# An antibody Fv against a ribonuclease P protein component

The starting design was an antibody Fv modelled against the ribonuclease P protein component of Desulfitibacter, with both antibody chains touching the target. All structures and all shifts in binding described here came from computation, and none was checked by experiment.

Target sequence, possibly a single domain of the protein: MVYYKKSENFRIGFSVSKKVGNAVVRNKVKRSLREICRKNLHLFPHGYDFIFIARPKIKGFSYQQVEREVVRKLKEVKL

Starting design: VH: DVQLVESGGGLVQPGGSLRLSCTVSGISISSLLMTWVRQAPGKGLEYIGYILSESNIYYADSVKGRFTISKDTSKNTVYLQMNSLRAEDTAVYYCARAVNLYLTLALWGQGTLVTVSS VL: DIQMTQSPSTLSASVGDRVTITCQSSQNLNSDFSVSWYQQKPGKAPKLLIYWTDRLRSGVPSRFSGSGSGTEFTLTISSLQPDDFATYYCAGKNLNTNLTFGQGTKLEIK

Residues are numbered sequentially along each chain, and binder residues are labelled heavy-chain or light-chain. In CDR-H3, heavy-chain R97, V99, N100 and L101 hydrogen-bonded to the target backbone at H42, L43 and H46, while heavy-chain Y102 rested against target H42 and L43. Heavy-chain L33 and L52 also met target H46, and heavy-chain S28 and S31 reached the target loop at E8 and N9.

The light chain mainly covered the target's C-terminal stretch, where a helix bearing L74, K75 and E76 gives way to a tail ending at L79. Light-chain F33 and W52 supplied aromatic packing, Y51, R55 and S58 bonded to the target backbone, and D32 and D54 formed salt bridges with target K75. Each mutant was built on and compared with the incumbent, the best design up to that point.

## 1. Heavy-chain Y102->M / light-chain R57->K

The mutant carrying heavy-chain Y102->M / light-chain R57->K far outperformed the starting design in silico and became the incumbent. The methionine lay against target H42 and L43, as the tyrosine had, and the lysine kept the arginine's contact with target L79. A flexible, nonpolar methionine may fit this helical surface better than a rigid ring, but the unchanged contacts did not explain the gain, and neither mutation could be credited alone.

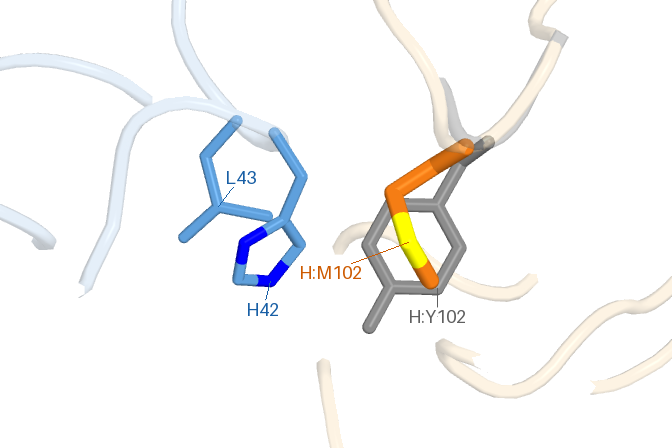
Heavy-chain Y102->M beside target H42 and L43, with the old side chain in gray, the new one in orange and the target residues in blue. Dashes in these pictures mark polar contacts in a single prediction; the text counts only contacts that most of the models share.

## 2. Light-chain N30->D

With light-chain N30->D, predicted binding was essentially unchanged, and the incumbent was kept. Neither side chain made a lasting target contact from this CDR-L1 position, so the added charge probably had no partner. A hydrogen bond from the heavy-chain S31 backbone to target H46 disappeared without evident cost.

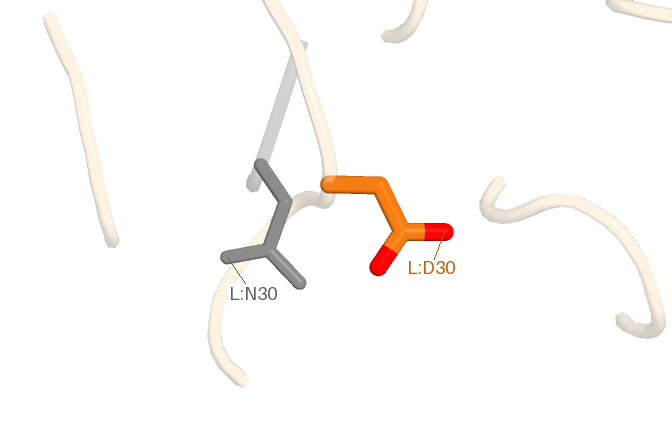
Light-chain N30->D, with no target residue near enough to be drawn.

## 3. Heavy-chain L33->M / light-chain F33->Y

Heavy-chain L33->M / light-chain F33->Y was predicted to diminish binding sharply. In the incumbent, the leucine touched target H46, and the phenylalanine sat against target L43, L74 and K75. The mutant could not be placed reliably on the target, so its contacts were unknown. A tyrosine hydroxyl may be costly to bury among leucines, although the methionine could also have been responsible.

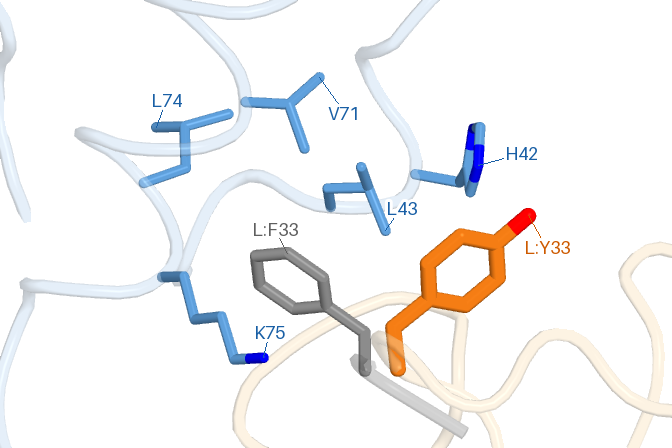
Light-chain F33->Y with target H42, L43, V71, L74 and K75.

## 4. Light-chain D32->E / F33->W

Light-chain D32->E / F33->W was far inferior by the score. The glutamate still touched target K75 but lacked the aspartate's salt bridge. The tryptophan kept the phenylalanine's partners and added target V71, while heavy-chain M102 lost target L43 and light-chain W52 lost target V77. Enlarging adjacent CDR-L1 residues may have pushed neighbouring parts of the interface out of position.

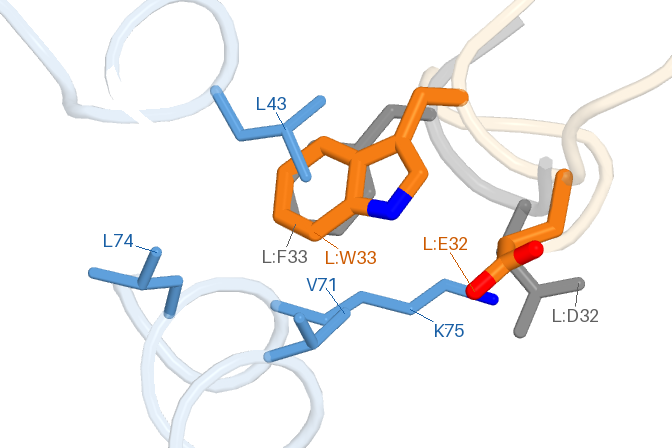
Light-chain D32->E / F33->W with target L43, V71, L74 and K75.

## 5. Light-chain D32->G

Light-chain D32->G left predicted binding about the same and was not carried forward. Glycine gave up the salt bridge and only grazed target K75. Light-chain R55 also stopped packing against that lysine, while the light-chain W52 backbone gained a hydrogen bond to it. This salt bridge therefore seemed dispensable, perhaps because the new bond compensated or because light-chain D54 already offered a countercharge.

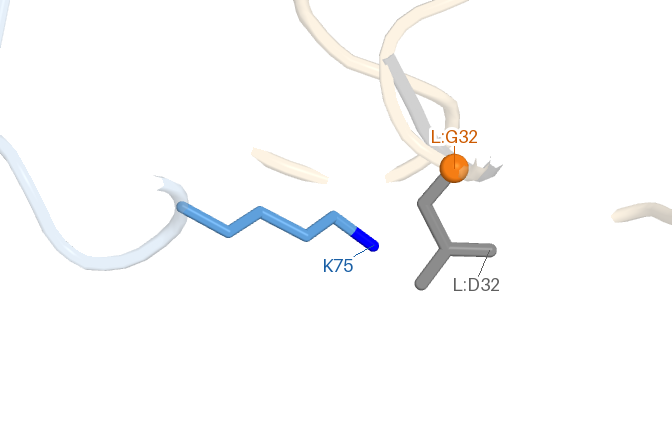
Light-chain D32->G beside target K75.

## 6. Light-chain F33->W

On its own, light-chain F33->W underperformed the incumbent in silico. The larger ring again reached target V71 as well as L43, L74 and K75, and heavy-chain M102 again lost target L43. Light-chain D32 no longer packed against target K75, and the positive charge of light-chain R55 came close to that lysine. The extra bulk apparently disturbed more than it added. The setback was smaller than in mutant 4, suggesting that the glutamate had carried a cost in that pairing.

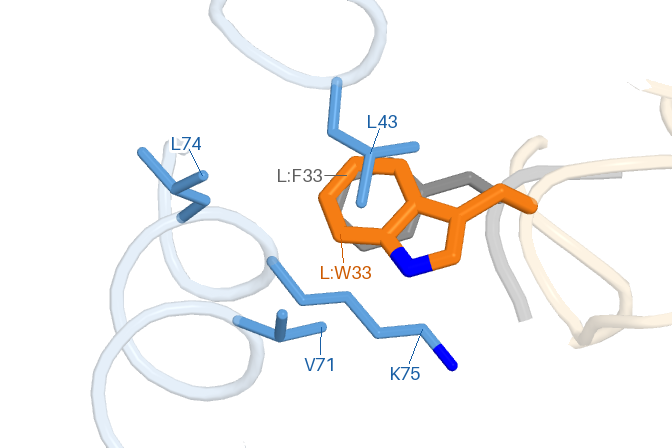
Light-chain F33->W with target L43, V71, L74 and K75.

## 7. Heavy-chain M102->N / light-chain W52->M

Heavy-chain M102->N / light-chain W52->M was expected to reduce affinity greatly. The original methionine had covered target H42 and L43, and the tryptophan had spanned target K75, V77 and L79. No dependable binding geometry emerged for the mutant. A short polar amide and the loss of a broad ring plausibly weakened nonpolar packing at both sites, but their effects could not be separated.

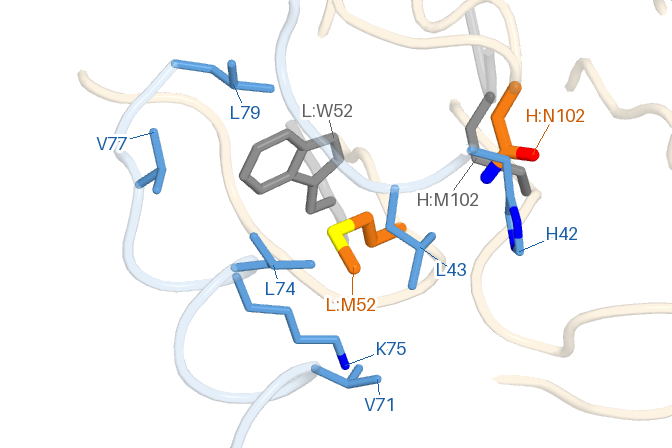
Heavy-chain M102->N / light-chain W52->M with target H42, L43, V71, L74, K75, V77 and L79.

## 8. Heavy-chain L101->V / light-chain S58->D

For heavy-chain L101->V / light-chain S58->D, predicted binding was strongly reduced. The valine still touched target H42 but lost the backbone-to-backbone hydrogen bond with it, and adjacent heavy-chain M102 lost target L43. The aspartate gained a salt bridge with target K78 and kept the backbone pairing with target L79, though not the serine's additional bond there. A β-branched valine may have distorted CDR-H3. Whichever mutation was responsible, the new charge pair did not make up the loss.

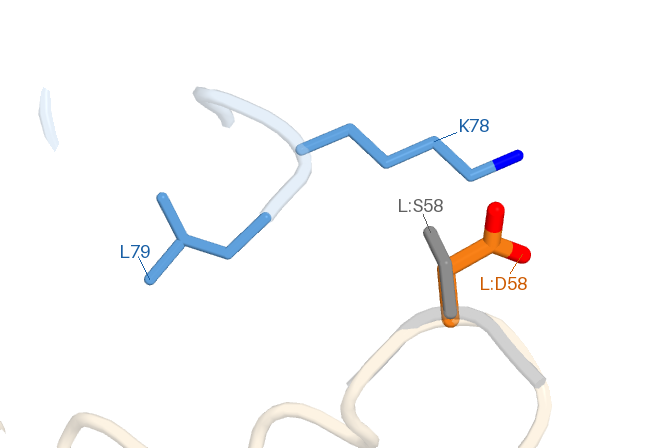
Light-chain S58->D beside target K78 and L79.

## 9. Light-chain W52->E

Light-chain W52->E underperformed by a wide margin in silico. Without the ring that had lain across target K75, V77 and L79, the model did not settle on a trustworthy complex. Although a glutamate might seem suited to the nearby lysine, this CDR-L2 position appeared to need a broad nonpolar surface, consistent with mutant 7.

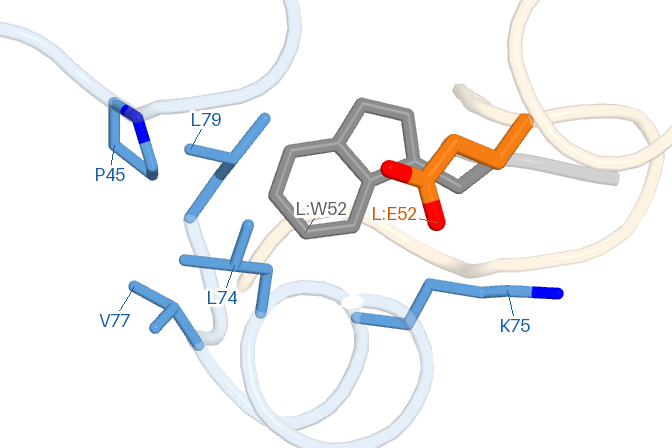
Light-chain W52->E with target P45, L74, K75, V77 and L79.

## 10. Light-chain R55->Y

The light-chain R55->Y mutation was predicted to diminish binding severely. Arginine had packed against target K75 and E76 and hydrogen-bonded to the backbone of both, whereas tyrosine retained only the packing on K75. Light-chain F33 also shifted from target L74 to V71. Backbone carbonyls are often exposed at the end of a helix, which probably made arginine a good donor here.

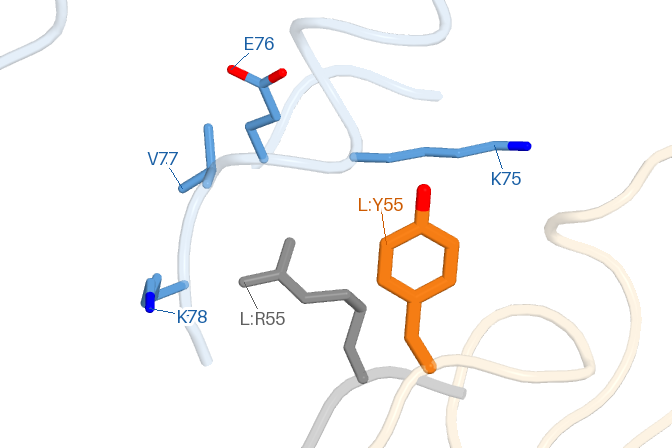
Light-chain R55->Y with target K75, E76, V77 and K78.

## 11. Heavy-chain S31->Y / light-chain Y51->K

Combining heavy-chain S31->Y / light-chain Y51->K gave a mutant that was markedly inferior by the score. The new tyrosine leaned on target E8 and N9 but lacked the serine's hydrogen bonds to target E8 and H46. The lysine kept a bond to the target V77 backbone, yet lost both the bond and the packing at target L79. Since each site surrendered hydrogen bonding, either could have caused the decline.

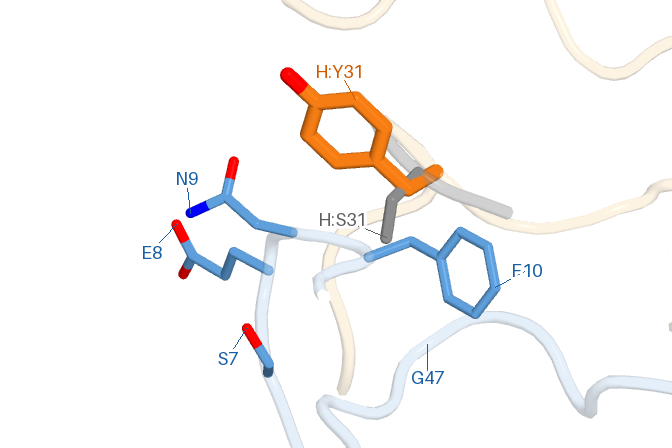
Heavy-chain S31->Y with target S7, E8, N9, F10 and G47.

## 12. Heavy-chain N100->Q / light-chain Y51->T

Heavy-chain N100->Q / light-chain Y51->T was expected to reduce affinity substantially. The asparagine had bonded to the backbone of target L43, and the tyrosine to that of target V77 and L79. The mutant's placement was too uncertain to assign contacts. Glutamine may have been too long for the first interaction, or threonine too short for the second.

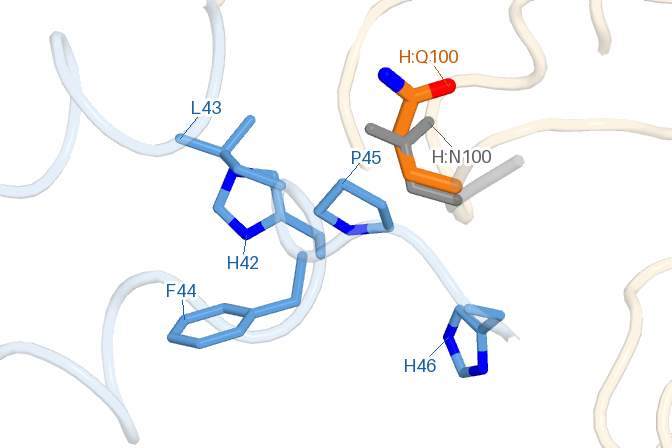
Heavy-chain N100->Q with target H42, L43, F44, P45 and H46.

## 13. Heavy-chain L33->I

Heavy-chain L33->I was predicted to boost binding, and this mutant became the incumbent. Isoleucine met target H46 just as leucine had, so the contacts offered no explanation. Moving the branch closer to the backbone may have improved the fit against the histidine ring or steadied CDR-H1.

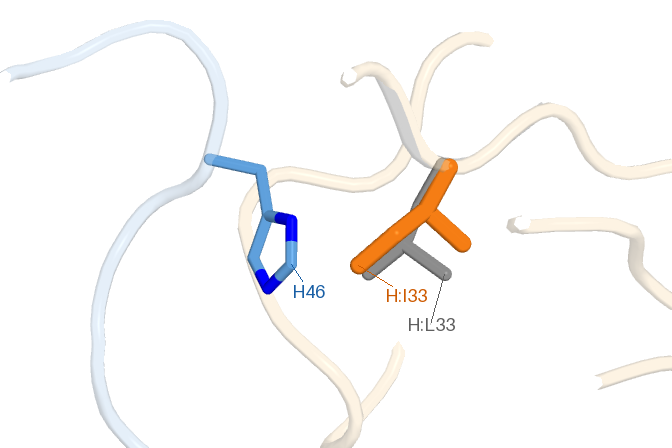
Heavy-chain L33->I beside target H46.

## 14. Light-chain F33->Y / L95->H

With light-chain F33->Y / L95->H, predicted binding was reduced. The histidine preserved the leucine's contact with target H42, but the tyrosine held only target L43, losing L74 and K75. Light-chain W52 also came away from target V77 and L79, and light-chain R55 lost its bond to target E76. As in mutant 3, a hydroxyl may have suited this nonpolar patch poorly, though neither mutant isolated it.

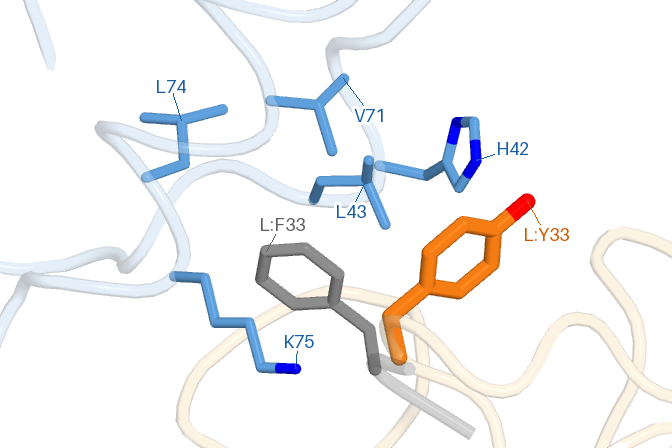
Light-chain F33->Y with target H42, L43, V71, L74 and K75.

## 15. Light-chain Y51->Q

Light-chain Y51->Q heavily underperformed the incumbent in silico. The framework tyrosine had bonded to the target backbone at V77 and L79 and packed against L79, whereas glutamine made no persistent contact. Light-chain W52 and K57 lost their hold on the same tail. The rigid ring thus seemed both to position its hydroxyl and to support the tail, in keeping with the declines of mutants carrying lysine or threonine here.

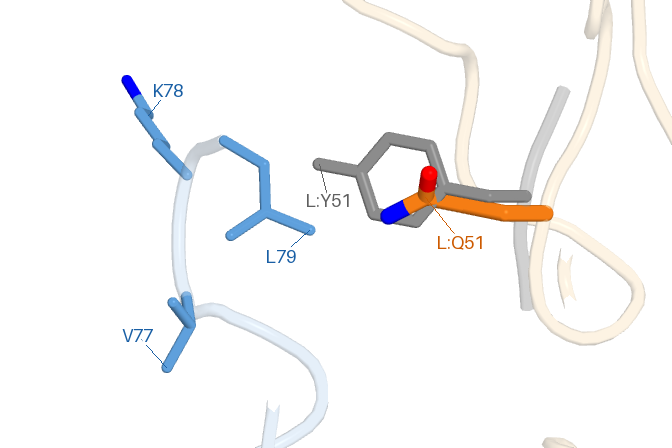
Light-chain Y51->Q with target V77, K78 and L79.

## 16. Light-chain R55->W

Light-chain R55->W proved far inferior by the score. Tryptophan kept the packing against target K75 and E76 but made none of the arginine's backbone hydrogen bonds, and light-chain Y51 lost its bond to target V77. Together with mutant 10, this suggested that aromatic packing could not replace hydrogen bonding at the helix end.

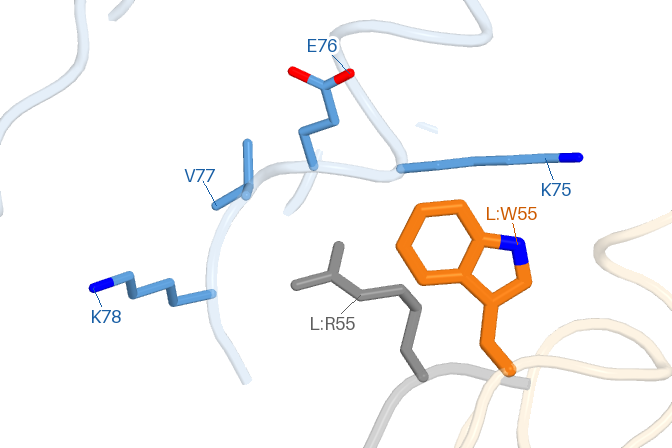
Light-chain R55->W with target K75, E76, V77 and K78.

## 17. Light-chain D32->Y / K57->R

Light-chain D32->Y / K57->R was expected to reduce affinity. The tyrosine touched target K75 without a salt bridge, and the restored arginine contacted target L79 as the lysine had. Because glycine had been tolerated at light-chain position 32, the missing bridge alone was an unlikely cause. Tyrosine's bulk or the return to arginine could have been responsible.

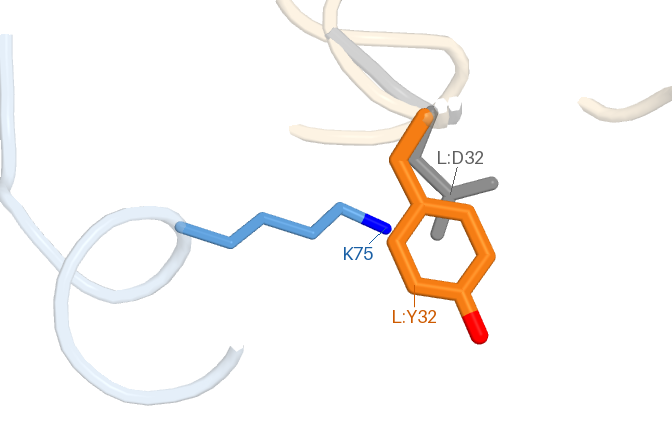
Light-chain D32->Y beside target K75.

## The final design and what the target favored

The best design was mutant 13, which carried heavy-chain L33->I / Y102->M and light-chain R57->K. It far outperformed the starting design in silico, and its interface was predicted with moderate confidence.

Final design: VH: DVQLVESGGGLVQPGGSLRLSCTVSGISISSLIMTWVRQAPGKGLEYIGYILSESNIYYADSVKGRFTISKDTSKNTVYLQMNSLRAEDTAVYYCARAVNLMLTLALWGQGTLVTVSS VL: DIQMTQSPSTLSASVGDRVTITCQSSQNLNSDFSVSWYQQKPGKAPKLLIYWTDRLKSGVPSRFSGSGSGTEFTLTISSLQPDDFATYYCAGKNLNTNLTFGQGTKLEIK

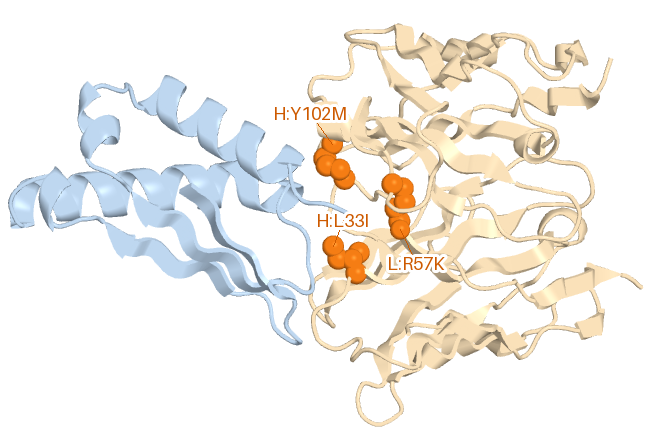
The whole final complex, with the target in pale blue, the binder in pale orange and the side chains that differ from the start as orange spheres.

The predictions favored a binder that hydrogen-bonded to the target's exposed backbone. At the helix end and tail, this meant the hydroxyl-bearing ring of light-chain Y51 and the long donor side chain of light-chain R55. Keeping heavy-chain S31, N100 and L101 and light-chain S58 also appeared preferable, although these were changed only in paired mutants.

Around those bonds, the predictions favored closely fitted nonpolar side chains: tryptophan at light-chain position 52 across target K75, V77 and L79, phenylalanine at light-chain position 33 against target L43 and L74, and isoleucine at heavy-chain position 33 against target H46. Heavy-chain M102 and light-chain K57 were favored as a pair, while light-chain N30->D and D32->G made little difference.

The predictions argued against enlarging light-chain F33, placing an acid at light-chain position 52, removing the ring of light-chain Y51, or exchanging light-chain R55 for an aromatic residue. An added contact or salt bridge did not help when existing interactions were lost with it, and the predicted gains came from mutations that altered side-chain shape while keeping the same target partners.